Sequence edits in a minibinder against diphosphoinositol-polyphosphate diphosphatase

The target is diphosphoinositol-polyphosphate diphosphatase from Bilateria, and the sequence used may be one domain of it.

Target sequence: MVKQKTKTLRTYDEEGFRRRAACLCFRDESEQEILLVSSSRYKDRWIVPGGGIEPSEPPAIAAEREVFEEAGVRGKLGRLIGEFENNDKKHRTSVFAFIVTELLEEWEEKKNLGRKREWFSLSEAKEKLQHQPLQVTYLELLEKKEDKVS

Starting binder sequence: MVSERELERMSKEEAIELFFRLAEEYDLSGFEQEFISLVESGASAEELREYVRAFLKIIERREAAQ

Modelled complex:
């Protein structure tokens, strides 16, 4: 068997979808404010921090790594909110709740890419994410968490 | 702390014990749910050791950033 190249950092699920992980980074346990990061390609756009799951990397581990690298945060990893499929781009993203306990003054992607971060209310975040409709759906499951009966 | 040589030789039970000890020590209990799912799915000792190896990188990275 020919030895496979080892420099590929992307992983794929059984359906050929690229595996990604992301976090909704909340200011506290009320889950009413989230931290978004600036897009590296379009500096005036905001996105949910996240990225590709690496080989042999569990999804929760990847989610923590991505928010540490992209948003410069430490915190408490929470529940898996859901898995979200982008059929157009062939991505499947595992999205976790994450309670931020520390904002680092310096972090990798601030230094290397000039990446910014900012707090938004849930309604503001939905507005900022309209350029990426799938990411808006990450937030919609939060609203159903405490629905109609209470 | 735990060398790669020590980790490589751990049984399933030893890897499980180490994971929960580290999760408590470093206040990283949020990862317990994913680890428990892996154990309940019948993961091999090597798969559990790989999880612990990735988990240790989180700890090292956070200590280096201080």
């Amino acid at each position: 068997m020919v030895k496979q190249k080892t420099k590929t950092l992307r992983t794929y699920d059984e359906e050929g979808f690229r595996r990604r992980a992301a976090c909704l980074c909340f200011r506290d346990e009320s889950e009413q404010e989230i931290l978004l990061v600036s897009s590296s390609r379009y500096k005036d756009r905001w996105i949910v921090p996240g990225g590709g799951i690496e080989p042999s990397e569990p999804p929760a581990i990847a989610a923590e790594r991505e928010v540490f690298e992209e948003a410069g945060v430490r915190g408490k990893l929470g529940r898996l909110i859901g898995e979200f499929e982008n059929n157009d781009k062939k991505h499947r993203t595992s999205v976790f709740a994450f309670i931020v306990t520390e904002l680092l003054e310096e972090w990798e992607e601030k230094k290397n890419l000039g990446r910014k971060r900012e707090w938004f209310s849930l309604s503001e975040a939905k507005e900022k994410l309209q350029h990426q409709p799938l990411q808006v759906t990450y937030l919609e499951l939060l609203e159903k968490k405490e629905d109609k009966v209470s | 702390m735990v060398s790669e040589r020590e980790l490589e030789r751990m049984s399933k039970e030893e890897a499980i014990e180490l994971f929960f000890r580290l999760a408590e020590e470093y206040d990283l209990s949020g990862f317990e749910q994913e680890f428990i799912s892996l154990v309940e799915s019948g993961a091999s000792a090597e798969e559990l050791r790989e999880y612990v190896r990735a988990f240790l990188k989180i700890i090292e990275r956070r200590e280096a950033a201080q």

Every structure and every outcome described here was computed, not measured in a laboratory.

Step 1 was R61S. In the starting design, the binder's R61, on helix 4, formed a salt bridge with the target's E64 and lay against the target's R65 and F68. The interface with the target after R61S was predicted to be less stable, and the starting design remained the running best. The modelled S61 made only slight contact with the target's R74. A likely reason is that serine is short and uncharged, so it could not replace arginine's salt bridge with E64.

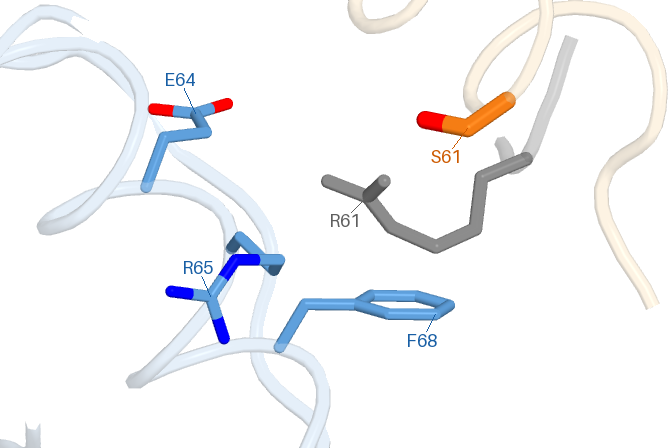
Close-up of R61S, with the old side chain in gray, the new one in orange and the target's E64, R65 and F68 in blue. Throughout, dashed lines are the polar contacts of just the one model drawn; the text counts only contacts that most of the models share.

Step 2 was G30D + F55H + R61Y, again on the starting design. G30, on helix 3, lightly touched the target's L77; F55, on helix 4, rested against the target's I61; and R61 held the salt bridge with E64 and the contacts with R65 and F68. The short version for G30D + F55H + R61Y: binding was predicted to be much worse, and none of the three was kept. The model gave no reliable placement for this variant, so its new contacts cannot be read. Tyrosine carries no positive charge to pair with E64, which may have contributed, but the three edits were not separated.

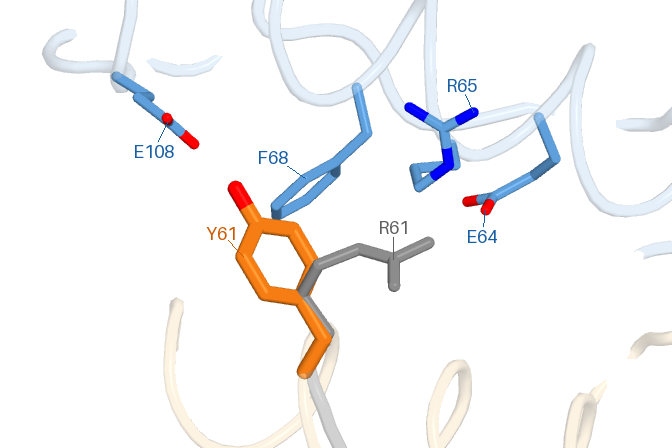
Close-up of R61Y laid onto the earlier design's pose, with the target's E64, R65, F68 and E108 drawn.

Step 3 was E34I. The binder's E34, on helix 3, sat against the target's P58, P59 and A60, and its side chain hydrogen-bonded to the backbone of A60. Benchmarked against the running best, the E34I variant ranked far lower for predicted binding, and the edit was dropped. No dependable pose emerged for it. Isoleucine's side chain is nonpolar and cannot form a hydrogen bond, so the loss of the link to A60 is a plausible cause.

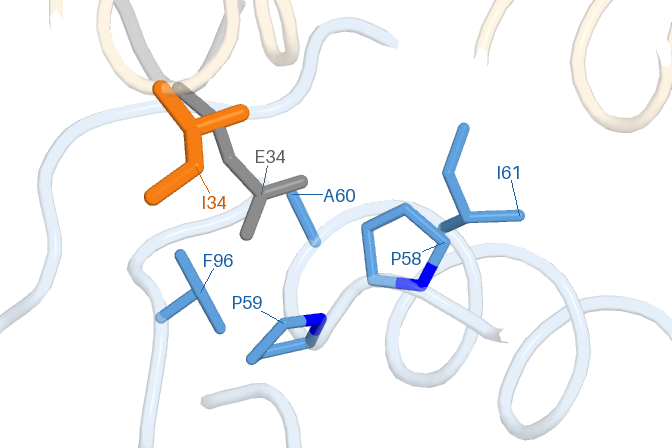
Close-up of E34I laid onto the earlier design's pose, with the target's P58, P59, A60, I61 and F96 drawn.

Step 4 was E34Q, at the same position and on the same design, so the old contacts were again those with P58, P59 and A60, including the hydrogen bond to the backbone of A60. Entry for E34Q: relative to the running best, predicted binding deteriorated sharply, and E34 stayed. This variant also lacked a trustworthy pose. Glutamine is close to glutamate in size and can still hydrogen-bond, so the missing negative charge may matter, although the recorded contacts show no positively charged target partner for E34.

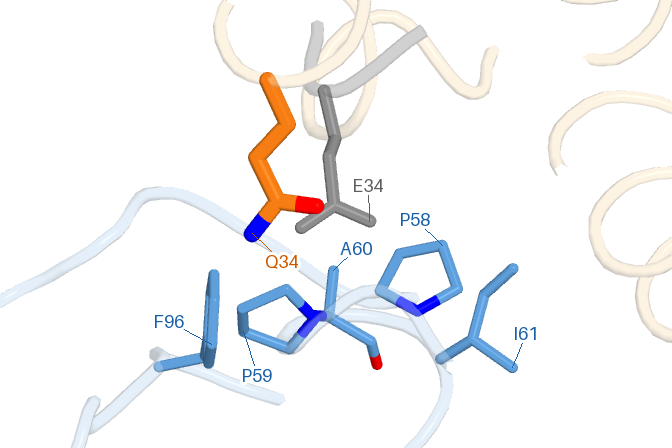
Close-up of E34Q, with the target's P58, P59, A60, I61 and F96 drawn.

Step 5 was I58A. The binder's I58, on helix 4, lay against the target's I61 and E64. The interface with the target after I58A was predicted to be more stable, and the edit was carried forward into a new running best. The modelled A58 only grazed I61 and E64, while the neighboring A54 of the binder came into contact with the target's P58. One inference is that isoleucine was somewhat too bulky here, and that a smaller side chain let the helix sit better.

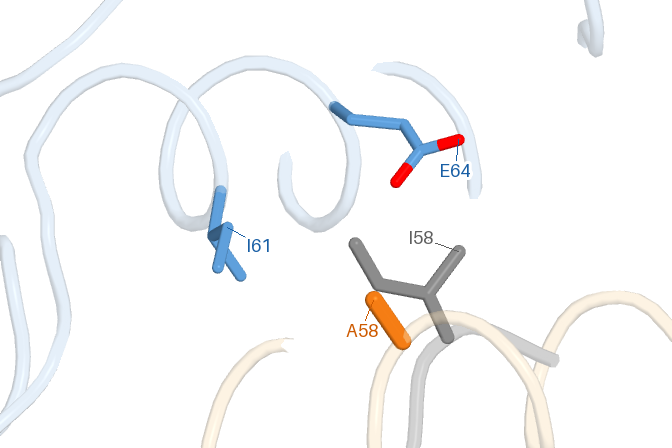
Close-up of I58A, with the target's I61 and E64 drawn.

Step 6 was F55K + A58S + R61Y, made on the design carrying I58A. All three positions are on helix 4. F55 rested against the target's I61, A58 made light contact with I61 and E64, and R61 paired with E64 while covering R65 and F68. The short version for F55K + A58S + R61Y: much worse binding was predicted, and the running best was unchanged. The variant had no reliable pose. The set replaced a greasy aromatic with a charged lysine and removed the charge that paired with E64; either could have hurt, and the step does not show which did.

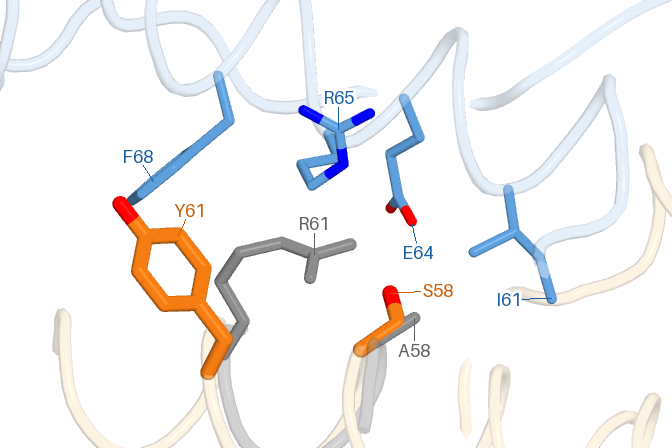
Close-up of R61Y and A58S laid onto the earlier design's pose, with the target's I61, E64, R65 and F68 drawn.

Step 7 was G30A + Y51M + R61W. G30, on helix 3, lightly touched the target's L77 and G78; Y51, on helix 4, lay against the target's P58 and I61; and R61 held its salt bridge with E64 and its contacts with R65 and F68. Benchmarked against the running best, the G30A + Y51M + R61W variant ranked far lower for predicted binding, and all three edits were discarded. Again the model settled on no convincing placement. Tryptophan is large and aromatic but uncharged, so it could not keep the pairing with E64; how much the other two edits contributed is unknown.

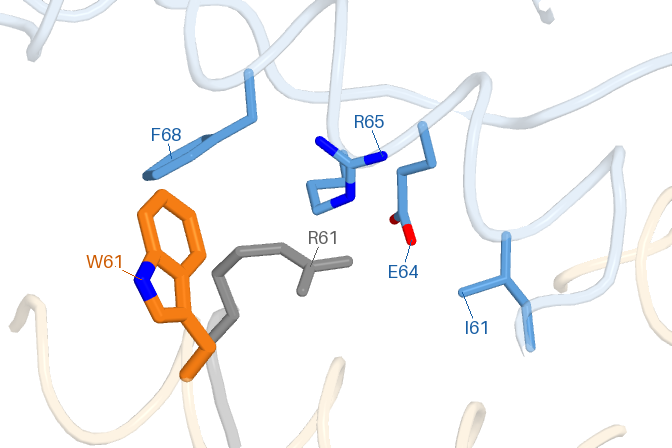
Close-up of R61W laid onto the earlier design's pose, with the target's I61, E64, R65 and F68 drawn.

Step 8 was A54L. The binder's A54, on helix 4, touched the target's P58 in the running best. Entry for A54L: relative to the running best, predicted binding deteriorated, and A54 was retained. The modelled L54 lay against the target's I61 instead of P58. Elsewhere, E34 gained contact with P59 and the backbone of R61 gained a hydrogen bond to the target's R74, while the binder's A65 lost its contact with the target's F68. These changes point in both directions and do not clearly explain the lower rank.

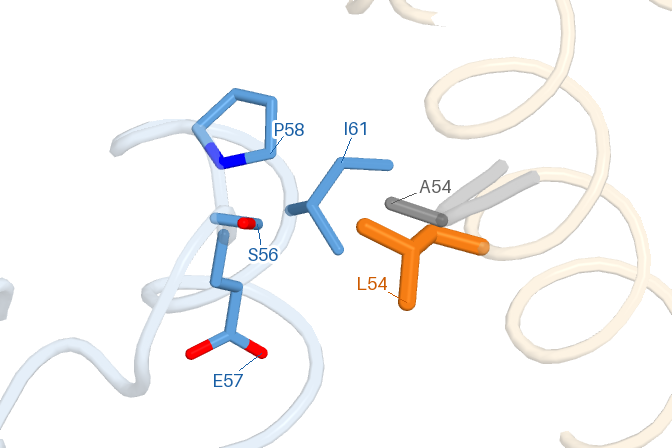
Close-up of A54L, with the target's S56, E57, P58 and I61 drawn.

Step 9 was E32V + A54L + A58V. E32, on helix 3, had no steady contact with the target; A54 touched P58; and A58 grazed I61 and E64. The interface with the target after E32V + A54L + A58V was predicted to be much more stable, and all three edits were carried forward. In the model, L54 sat against the target's I61, V58 sat against E64, and V32 still had no steady target contact. The backbone of R61 gained a hydrogen bond to R74, whereas F55 lost its contact with I61 and A65 lost its contact with F68. Because A54L alone had ranked lower on this same background, the gain must depend on E32V, A58V or the combination. Valine may fill space that alanine left open at position 58, but A58V was not isolated.

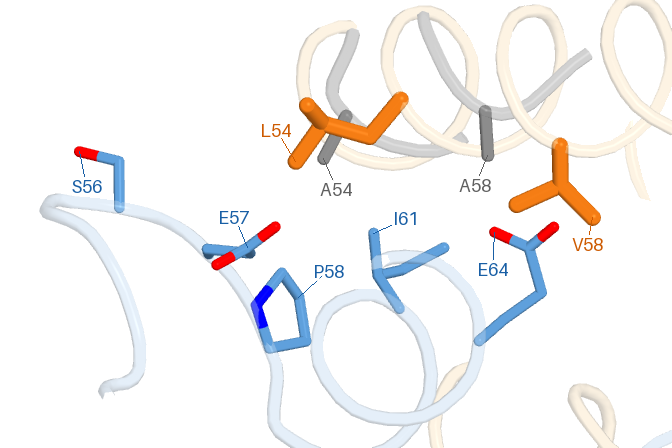
Close-up of A54L and A58V, with the target's S56, E57, P58, I61 and E64 drawn.

Step 10 was R61K. In the new running best, R61 formed the salt bridge with the target's E64, covered R65 and F68, and made a hydrogen bond to R74 through its backbone. The short version for R61K: much worse binding was predicted, and R61 was kept. The modelled K61 retained only the backbone hydrogen bond to R74. Lysine has the same charge as arginine but a smaller, narrower end group, so positive charge alone was probably not enough to hold the contacts with E64, R65 and F68.

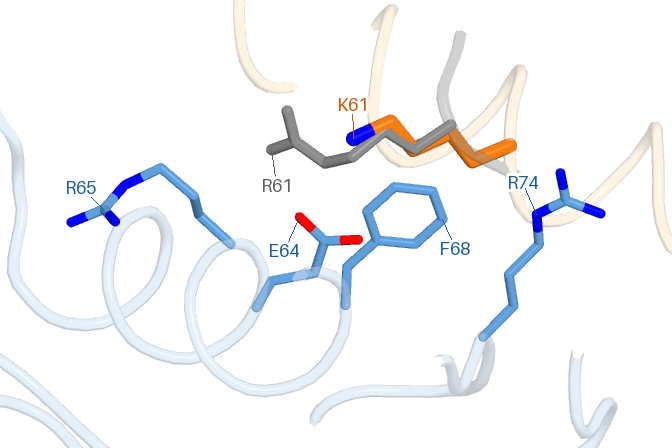
Close-up of R61K, with the target's E64, R65, F68 and R74 drawn.

Step 11 was E34D. E34 still lay against the target's P58, P59 and A60, with its side chain hydrogen-bonded to the backbone of A60. Benchmarked against the running best, the E34D variant ranked far lower for predicted binding, and the edit was not kept. The modelled D34 touched only A60, without the hydrogen bond. Aspartate keeps the negative charge but is shorter, so insufficient reach is the likely reason.

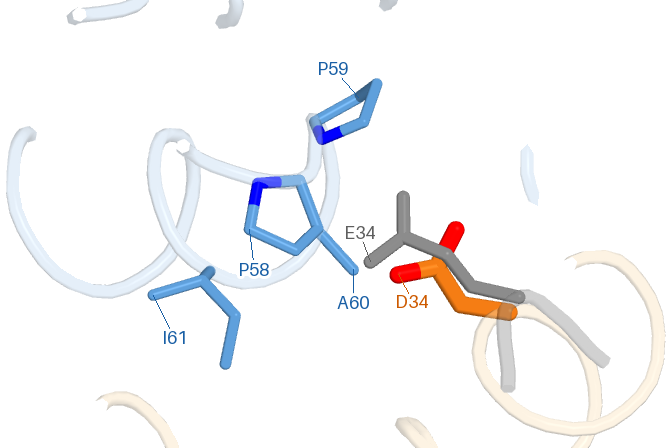
Close-up of E34D, with the target's P58, P59, A60 and I61 drawn.

Step 12 was Y51F, which removes only a hydroxyl group from the ring on helix 4. Y51 lay against the target's P58 and I61. Entry for Y51F: relative to the running best, predicted binding deteriorated sharply, and Y51 stayed. The modelled F51 touched the same two residues, so the contacts do not explain the result. The hydroxyl appears to matter, but no hydrogen bond from it to the target was seen.

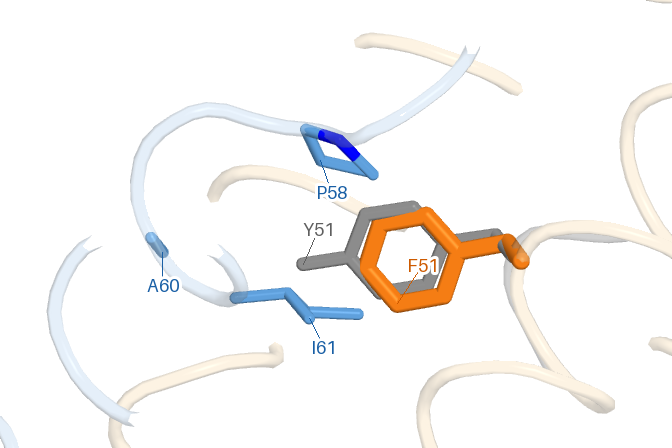
Close-up of Y51F, with the target's P58, A60 and I61 drawn.

Step 13 was F31L + R62V + A65I. F31, on helix 3, lay against the target's A60, I61, E64 and L77; R62, on helix 4, made slight contact with R74, G75 and K76; and A65, in the loop after that helix, lightly touched R74. The interface with the target after F31L + R62V + A65I was predicted to be much less stable, and the running best stood. No dependable pose was found. Leucine is smaller than phenylalanine and lacks its aromatic ring, which may have weakened the contact surface, but the effects of the three edits cannot be told apart.

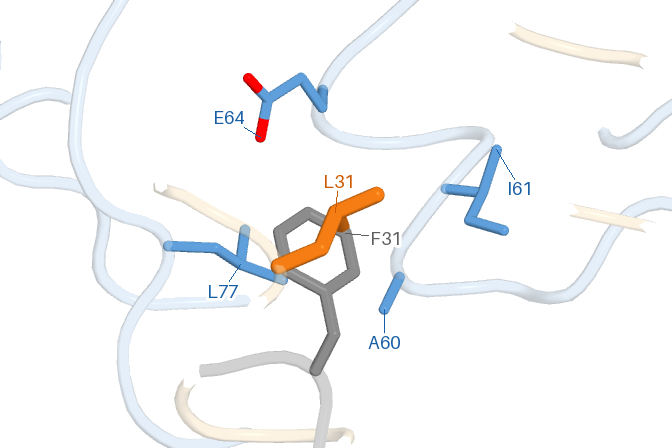
Close-up of F31L, with the target's A60, I61, E64 and L77 drawn.

Step 14 was G30A. G30, on helix 3, made light contact with the target's L77 and G78. The short version for G30A: much worse binding was predicted, and glycine was retained. The modelled A30 pressed more fully against the same two residues, so more contact did not bring a better rank. Even one added methyl group may be too much bulk where the helix runs this close to the target.

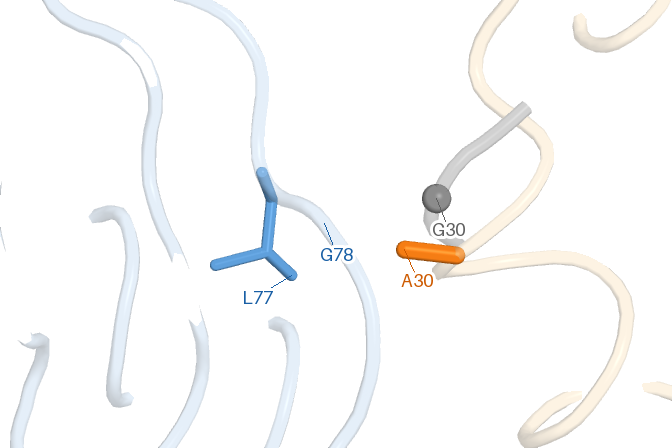
Close-up of G30A, with the target's L77 and G78 drawn.

Step 15 was A65S. A65, in the loop after helix 4, only brushed the target's R74. Benchmarked against the running best, the A65S variant ranked about equally for predicted binding, and the edit was not carried forward. S65 brushed R74 in the same way. Both side chains are small and the contact is slight, which probably accounts for the lack of change.

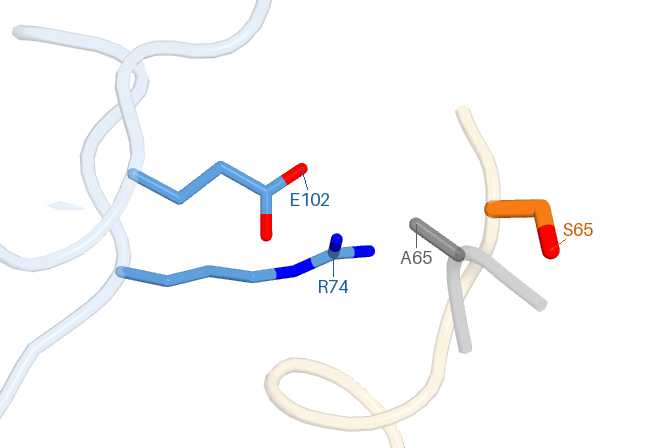
Close-up of A65S, with the target's R74 and E102 drawn.

Step 16 was F31N. F31 lay against the target's A60, I61, E64 and L77. Entry for F31N: relative to the running best, predicted binding deteriorated sharply, and F31 was kept. The modelled N31 only skimmed those four residues. Some contacts appeared elsewhere: D27 of the binder against the target's K76, a backbone-to-backbone hydrogen bond between G30 and L77, and F55 against I61. They evidently did not compensate. Asparagine is smaller and polar, so it probably made a poor substitute for a broad aromatic ring beside I61 and L77.

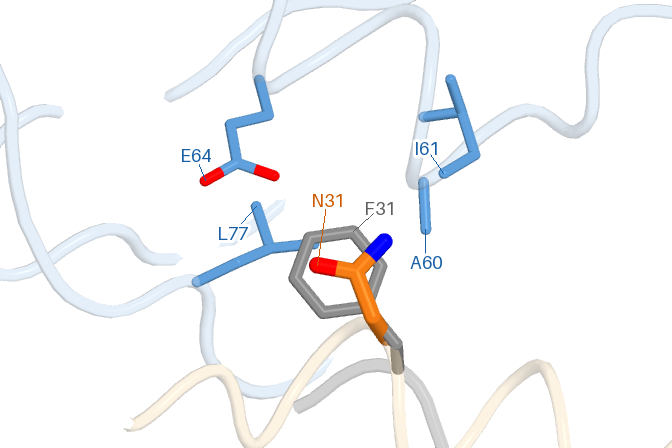
Close-up of F31N, with the target's A60, I61, E64 and L77 drawn.

Step 17 was E50N + R62Q, both on helix 4. E50 had no steady contact with the target, and R62 only lightly touched R74, G75 and K76. The interface with the target after E50N + R62Q was predicted to be more stable, and both edits were carried forward. The side chain of N50 hydrogen-bonded to the backbone of the target's S56. The side chain of Q62 hydrogen-bonded to the target's E64 and to the backbone of G75, and also lay against R74. The backbone of D27 gained a hydrogen bond to K76. Both new residues are uncharged and polar, well suited to hydrogen bonding, but their separate contributions are unknown.

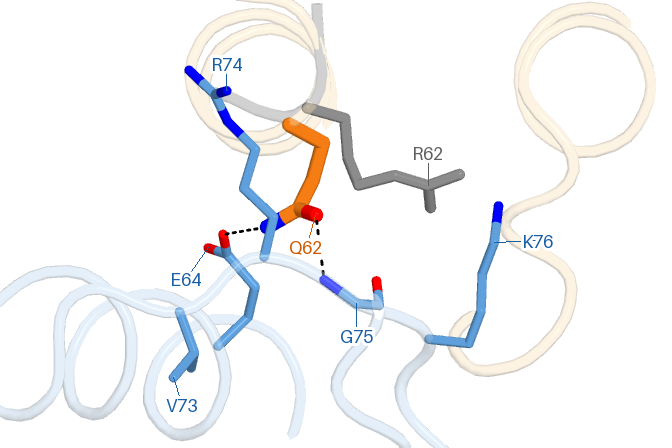
Close-up of R62Q, with the target's E64, V73, R74, G75 and K76 drawn.

The design from step 17 was the overall best. It differs from the start by E32V, E50N, A54L, I58V and R62Q, and its predicted binding ranked far better than that of the starting design.

Best binder sequence: MVSERELERMSKEEAIELFFRLAEEYDLSGFVQEFISLVESGASAEELRNYVRLFLKVIERQEAAQ

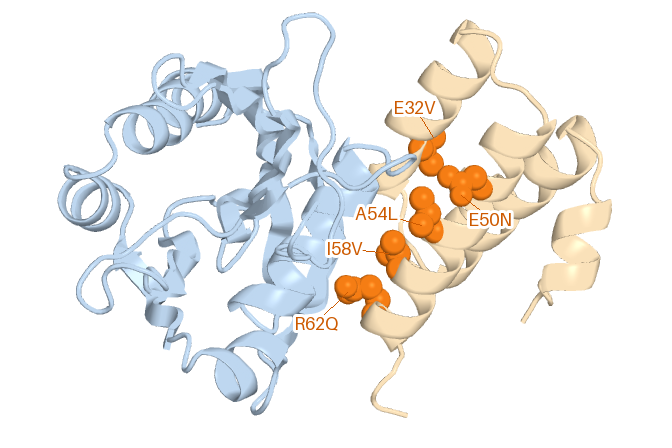
The whole final complex, with the target in pale blue, the binder in pale orange and the side chains that differ from the start as orange spheres.

Overall, the predictions favor a binder that lays two helices against the target's P58 to F68 segment and reaches the neighboring strand residues R74 to G78. On helix 3, position 31 wants a large aromatic side chain against A60, I61, E64 and L77; asparagine was far worse there, and leucine failed only as part of a set. Position 34 wants glutamate specifically: isoleucine, glutamine and aspartate were all predicted to be far worse, which suggests that both charge and length count. Position 30 favors glycine, since alanine alone was far worse.

On helix 4, position 61 wants arginine, which pairs with E64 and covers R65 and F68. Serine and lysine each ranked lower alone, and tyrosine and tryptophan appeared only in sets that failed. Position 51 wants tyrosine, for reasons the contacts leave open. Position 58 favors a small or medium nonpolar side chain: alanine improved on isoleucine, and valine belongs to the best design, though it was never tried alone. Leucine at 54 is favored only alongside its partner edits, as it ranked lower alone. Asparagine at 50 and glutamine at 62 arrived together and add hydrogen bonds to S56, E64 and G75, so they are best treated as a pair until separated. Position 65, at the edge, tolerated a swap between alanine and serine.

The main things to avoid are losing the arginine at 61, altering the glutamate at 34, adding bulk at 30 and shrinking the aromatic at 31 to a small polar residue. More contact is not a reliable guide by itself: G30A gained contact and Y51F kept its contacts, yet both were predicted to bind far worse.